# Designing a minibinder against Paenibacillus FliT

The target was FliT, a flagellar protein from Paenibacillus. The site lay along its helices and a connecting loop, facing a 64-residue minibinder with three helices.

Target sequence: MNREEILEQLQSKYSEIVKCNQITLYYELEKEIDSCYEVLQSSSQDAYSEKELNLLQEVASLHQTIVGMMEVKKQQMTKLNQLAKDNYARTAVTESYFFDKQS

Starting binder: SPSRRRRRRSAAEIDAEIERLSRRAPPPRVLASIIRQALERSEGPSPERLARLRELYRRHAAAQ

This is the structural model for those sequences.
């Protein structure tokens, strides 16, 4: 598979993730995406064609959008985690290990 | 439990999801390396394409 075909696959996969606005699709495609990057890193030393540069530009722009989607998701989960930790902190104050063991 | 369809998440489950999101982020440094190589090897792209690719390189190289 040549460099242009790999870039087309990355662009297509990233476009689908962004279009669906579902970061879980990234997890489903992750191994294929990683494989594409591995091939690109070892690919031909030839100069990039204009089409390859355009595809790379599109891939890079979509990548930023996907990172933003992940960051939003992480912020949402972090807020939920903080709420859960606050509830545990209240419970921990009412349950003393030292008090129970001395009784 | 009357709401069997409602999801319940403990703090441990939330921590695990955060960890998965953190480990599975797209590889910005690999992409930055590829952009840099493409810019070093390219001849004759338009000034506008060069400027756009250099901007994208800077953004991906700075991402953590």
């Amino acid at each position: 598979m040549n460099r242009e075909e790999i870039l087309e696959q990355l662009q297509s996969k990233y476009s689908e993730i962004v279009k669906c606005n579902q970061i879980t699709l990234y997890y489903e495609l992750e191994k294929e995406i990683d494989s594409c990057y591995e091939v690109l890193q070892s690919s031909s030393q030839d100069a990039y064609s204009e089409k390859e540069l355009n595809l790379l530009q599109e891939v890079a722009s979509l990548h930023q959008t996907i990172v933003g989607m992940m960051e939003v998701k992480k912020q949402q989960m972090t807020k939920l985690n903080q709420l859960a930790k606050d509830n545990y902190a209240r419970t921990a104050v009412t349950e003393s290990y030292f008090f129970d063991k001395q009784s | 439990s009357p709401s069997r369809r409602r999801r319940r998440r403990s703090a441990a489950e939330i921590d695990a999801e955060i960890e998965r999101l953190s480990r599975r982020a797209p590889p910005p440094r690999v992409l930055a390396s590829i952009i840099r190589q493409a810019l070093e090897r390219s001849e004759g792209p338009s000034p506008e394409r060069l400027a756009r690719l250099r901007e994208l390189y800077r953004r991906h190289a700075a991402a953590q």

All structures and binding outcomes here were predicted and may be mistaken. Swaps always refer to binder residues, and the residues they contact belong to the target.

## Round 1: I14->L, R41->Q, L53->R

In helix 1, I14 lay against M77 and N81. R41 in helix 2 touched Q45 and hydrogen-bonded to the S44 backbone, near the like-charged R3, while L53 in helix 3 met Q57. Predicted affinity fell sharply, and the variant could not be placed reliably. With all three helices altered, the cause remained open.

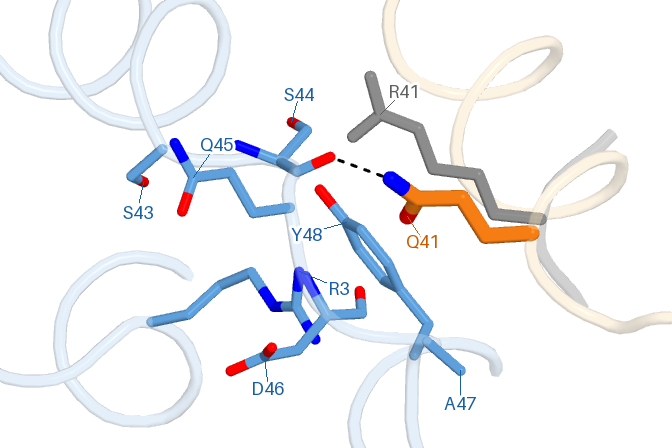
R41->Q near target R3 and S43 to Y48, with the old side chain gray, the new one orange and target residues blue. Dashes in these pictures mark polar contacts in a single prediction; the text follows the consensus of the predictions, so the two can differ.

## Round 2: S10->D, L56->N

Loop residue S10 had no regular partner, whereas L56 in helix 3 rested on Q57 and A60. The pair underperformed in silico, and its binding position was uncertain. Polar asparagine may have suited the methyl group of A60 poorly, though the added aspartate could also have mattered.

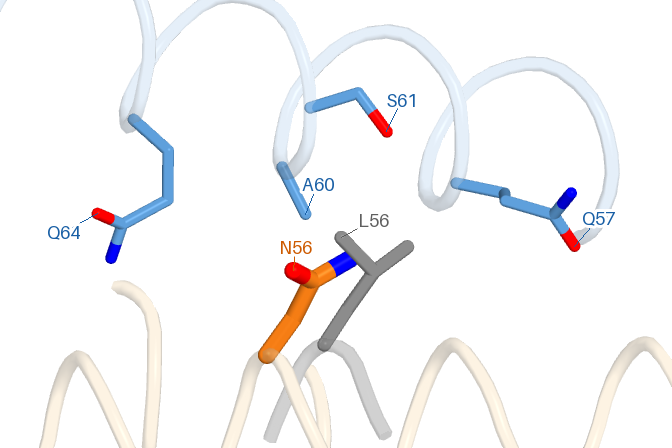
L56->N beside target Q57, A60, S61 and Q64.

## Round 3: I18->Y

I18 in helix 1 contacted M77 and N81. Predicted affinity was essentially unchanged, so the start remained the running best. Tyrosine leaned on K74 instead, apparently trading one surface for another of similar value.

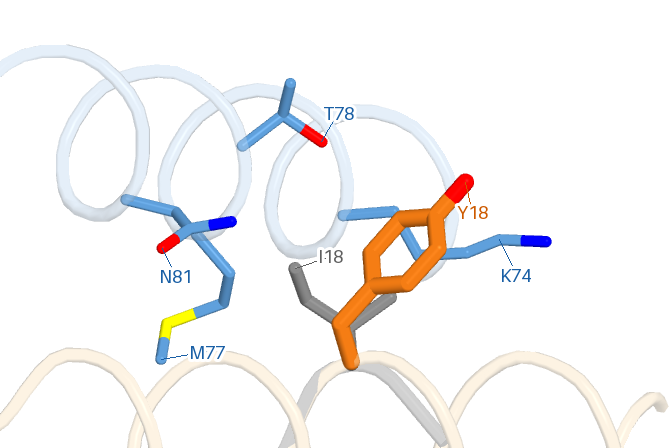
I18->Y with target K74, M77, T78 and N81.

## Round 4: R9->L, P28->S

Loop residue R9 grazed M77, and P28 in helix 2 grazed H63. The variant outperformed the start in silico and became the running best. L9 had no lasting partner, and S28 only brushed H63 and V67, so contacts did little to explain the gain.

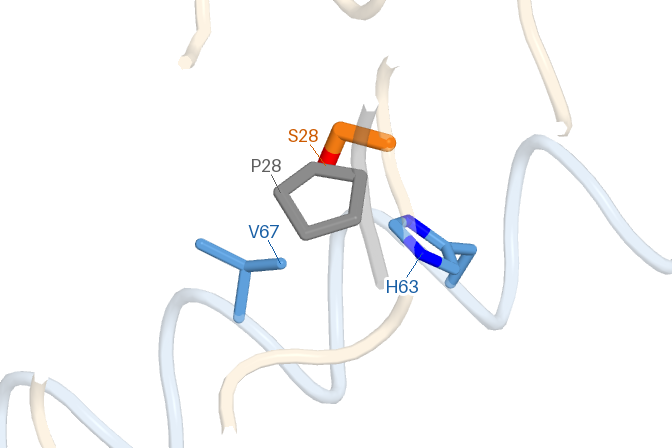
P28->S near target H63 and V67.

## Round 5: R4->A, P26->G

R4, in the N-terminal loop, formed a salt bridge with E95. P26, between helices 1 and 2, nestled among Y26, H63, I66, V67 and M70. The swaps made little predicted difference and were dropped. Neither new residue held a contact, and binder H60 lost its hydrogen bond to H63. New contacts from binder E17 to Y27 and binder L21 to K74 may have compensated.

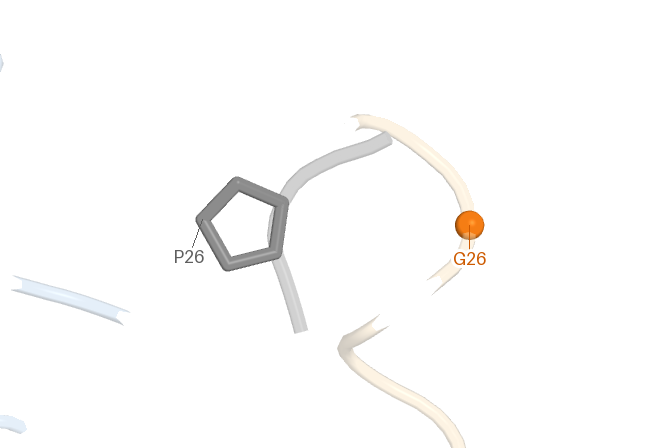
P26->G, with the old binder overlaid on the new pose and no target residue near enough to draw.

## Round 6: I14->V

I14 sat against M77 and N81. The variant scored level with the running best in silico and was not kept. Valine reached the same partners, suggesting that isoleucine's extra carbon was dispensable.

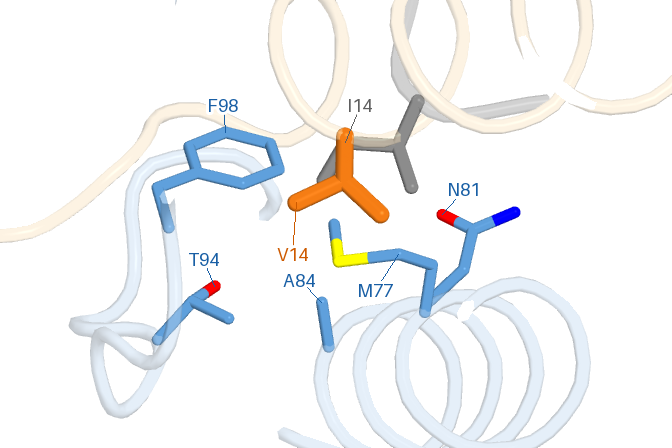
I14->V with target M77, N81, A84, T94 and F98.

## Round 7: R6->F, E17->Q, L56->I

Loop residue R6 had no stable contact, E17 in helix 1 touched M77, and L56 met Q57 and A60. Together the swaps were expected to hurt binding. F6 reached E95 and F99, and Q17 retained M77, but I56 kept only A60. Hydrogen bonds from binder R49 to Q57 and binder H60 to H63 also vanished. Isoleucine's branching near the backbone may have unsettled helix 3, although that swap was not isolated.

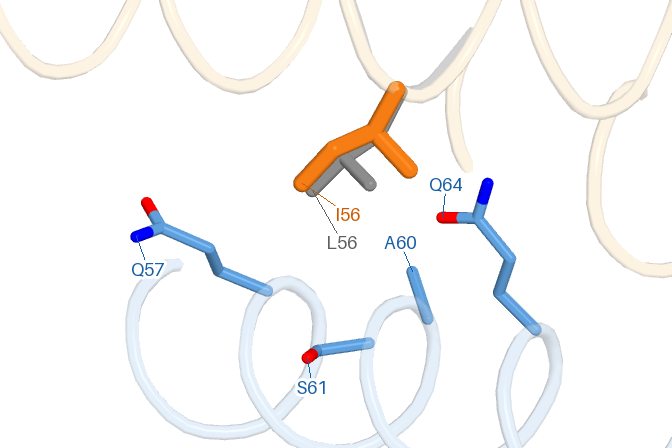
L56->I beside target Q57, A60, S61 and Q64.

## Round 8: S3->A, R4->S, R7->S

Of these N-terminal loop residues, only R4 held the target steadily, through E95. Predicted affinity hardly moved, and the running best stood. The salt bridge was gone and S7 merely skimmed E95, so that ion pair seemed to contribute little.

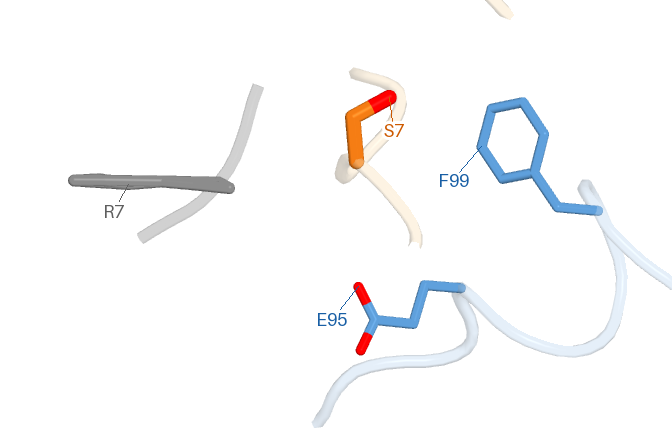
R7->S near target E95 and F99, with the old binder overlaid on the new pose.

## Round 9: L31->M

L31 in helix 2 lay against Y37, A60 and H63. Predicted affinity was higher with methionine, which was carried forward. M31 kept those partners and added V59. Its longer, flexible side chain probably filled this largely nonpolar patch more completely.

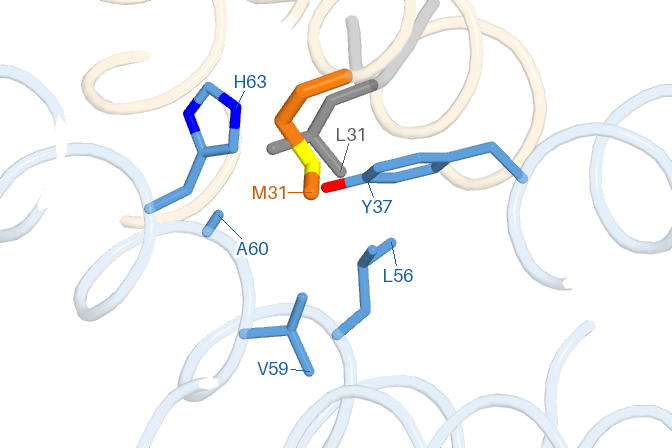
L31->M among target Y37, L56, V59, A60 and H63.

## Round 10: L21->E, I35->W, Q37->W

L21 in helix 1 lay along K73 and K74. In helix 2, I35 touched target L56, and Q37 lightly met L40 and Q41. This variant underperformed badly in silico, and no dependable binding arrangement emerged. Glutamate may have forfeited packing against the lysines' hydrocarbon stems, or the tryptophans may have crowded the interface.

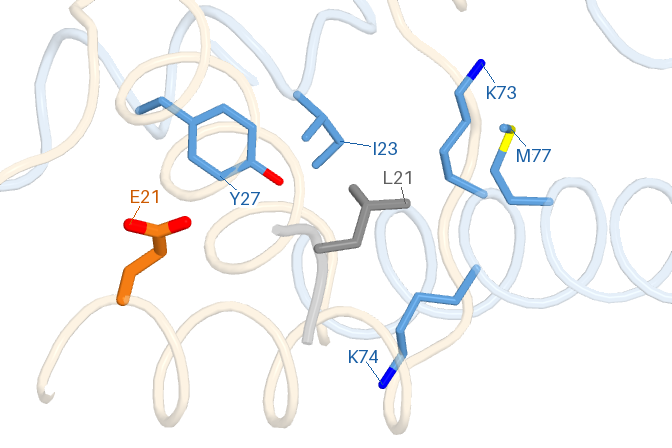
L21->E near target I23, Y27, K73, K74 and M77, with the variant overlaid on the earlier design's pose.

## Round 11: R4->S, R7->S, L39->I

In the running best, R7 brushed F99, while R4 and helix 2 residue L39 lacked steady partners. The combination was expected to help binding and was adopted. None of the new residues held a contact, but binder R41 gained a hydrogen bond to Q45 and a backbone-to-backbone one with Y48, and binder S42 met L53. The effect was presumably indirect. Both serines had appeared in neutral round 8, but the other differences prevented crediting I39 alone.

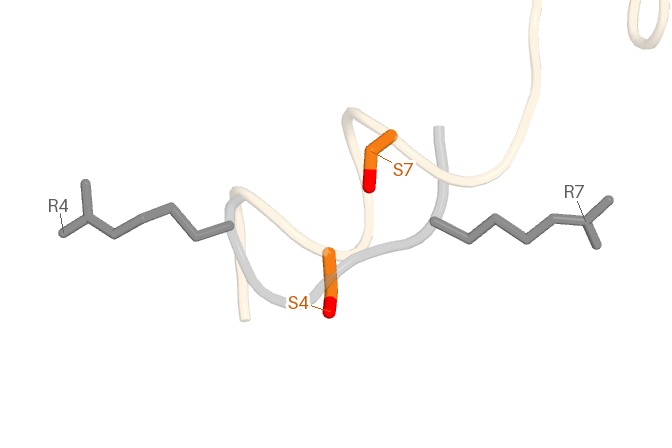
R4->S and R7->S, with the old binder overlaid on the new pose and no target residue near enough to draw.

## Round 12: I18->Y, M31->W, Q37->Y

I18 now touched K74, M77 and T78. M31 occupied its patch on Y37, V59, A60 and H63, and Q37 hydrogen-bonded to the Q41 backbone. Predicted affinity was far lower. Y18 lost T78, W31 added L56 and a hydrogen bond to target Y37, and the tyrosine at binder position 37 reached Y48 and the S44 backbone. However, binder L21 left K73 and K74, and binder V30 left target Y37. The large rings may have displaced their neighbours. Since I18->Y alone had been tolerated, the helix 2 swaps were likelier causes.

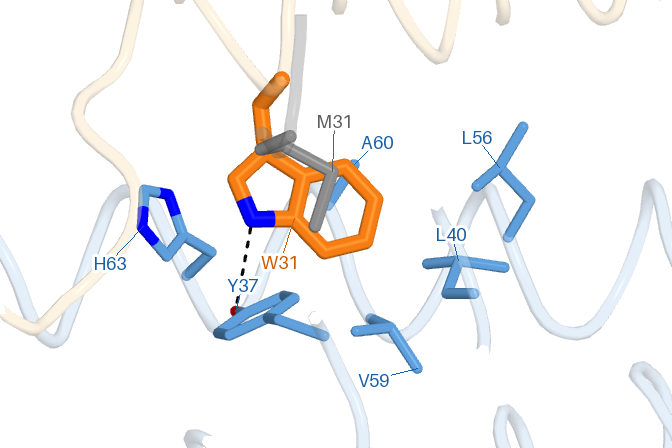
M31->W among target Y37, L40, L56, V59, A60 and H63.

## Round 13: S22->D, R24->H, P45->L

In helix 1, S22 grazed K74, while R24 lay on Y27 and formed a salt bridge with E30. Loop residue P45 skimmed E50 and L53. The variant outperformed the running best in silico and replaced it. D22 formed a salt bridge with K74, H24 retained Y27 and hydrogen-bonded to E30, and L45 only brushed L53. Binder S42 gained a hydrogen bond to the Y48 backbone, and binder R49 one to N54, though some contacts nearby were lost. Charge pairing with K74 was a plausible but unisolated contributor.

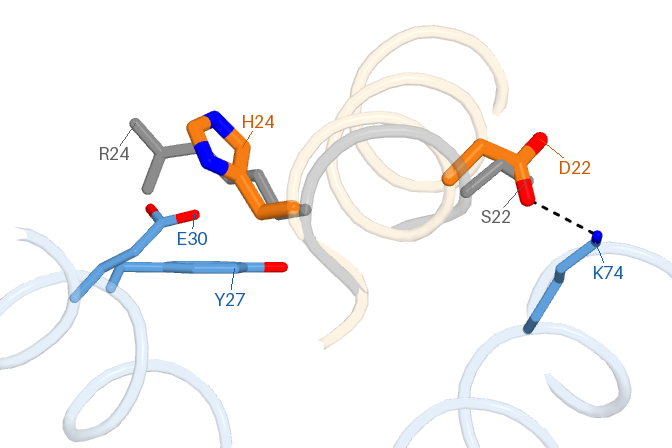
R24->H and S22->D with target Y27, E30 and K74.

## Round 14: S42->P, E43->Q, L45->Q

In the loop after helix 2, S42 hydrogen-bonded to the Y48 backbone, E43 had no regular partner, and L45 grazed L53. These swaps lowered predicted affinity. Q43 met A47 and Q45 settled on L53, but P42 made no steady contact. Proline cannot donate a hydrogen bond and restricts the backbone, which may have outweighed those additions.

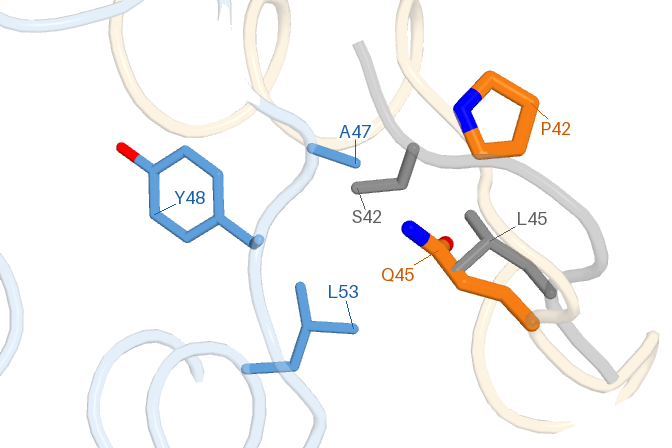
S42->P and L45->Q near target A47, Y48 and L53.

## Round 15: R41->W

R41 touched Q45 and bonded to the S44 backbone, close to the positive R3. Tryptophan was expected neither to help nor to hurt and was not retained. It spread over S44, Q45 and Y48, while binder S42 gained A47. Broader packing and relief from repulsion perhaps balanced the lost hydrogen bond.

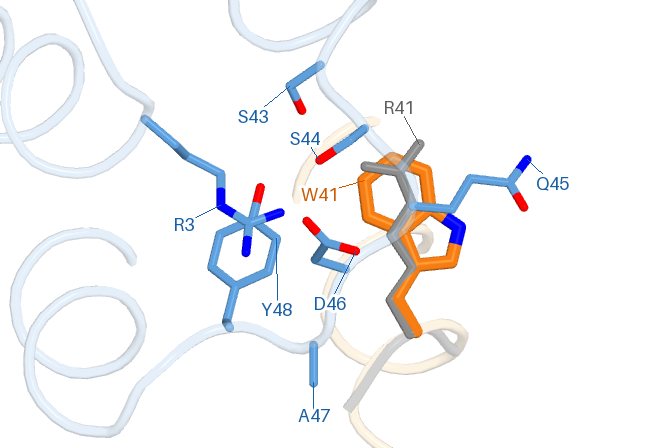
R41->W near target R3 and S43 to Y48.

## Round 16: Q37->M, L45->R

Q37 made only glancing contact with Q41, as did L45 with L53. The pair fell far behind the running best in silico. M37 still brushed Q41, R45 skimmed Y48 and E50, and binder L53 gained target L56. Binder S42 lost its bond to the Y48 backbone, as in round 14, hinting at a disturbed loop, but this hardly explained so large a drop.

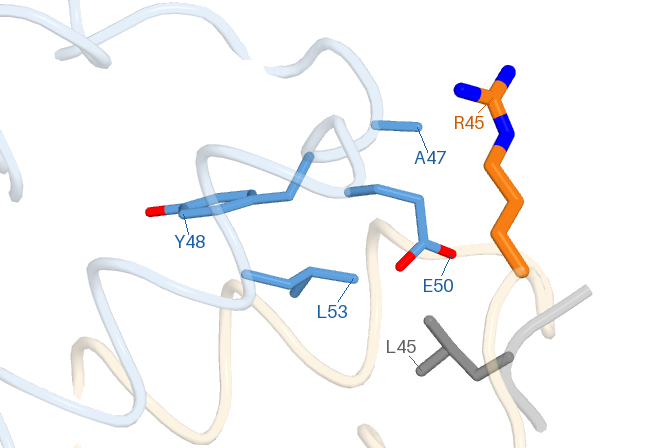
L45->R near target A47, Y48, E50 and L53.

## The final design

The round 13 design was best overall, far outperforming the start in silico with a confidently modelled interface. It carried R4->S, R7->S, R9->L, S22->D, R24->H, P28->S, L31->M, L39->I and P45->L.

Final binder: SPSSRRSRLSAAEIDAEIERLDRHAPPSRVMASIIRQAIERSEGLSPERLARLRELYRRHAAAQ

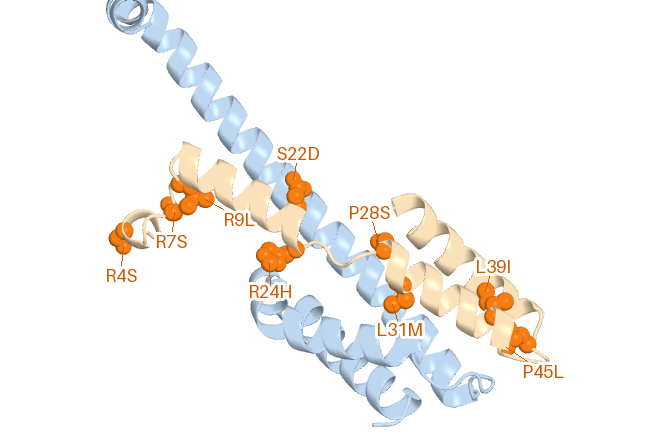
The final complex, with the target pale blue, the binder pale orange and side chains that differ from the start as orange spheres.

## What FliT wanted from a binder

The predictions favored a nonpolar helix 2 face of V30, M31, I34, I35 and A38, covering target Y37, L40, Y48, L56, V59 and A60. Methionine at binder position 31 was the only improvement isolated to one swap. On helix 1, aliphatic residues at 14, 18 and 21 covered target M70 to N81, flanked by acidic D22 at target K74 and hydrogen-bonding H24 at target E30. Binder S42 bonded to the target's Y48 backbone, while helix 3 supplied nonpolar L53 and L56 and polar R49, R52 and H60 along target E50 to Q64.

The models tolerated valine at binder position 14, tyrosine at 18, tryptophan at 41 and loss of the arginines at 4 and 7. They disfavored variants with tryptophan at 31 or 35, glutamate at 21, proline at 42, glutamine or arginine at 45, arginine at 53, or any tested replacement of Q37 or L56. These warnings all came from combined swaps and remained tentative for each position.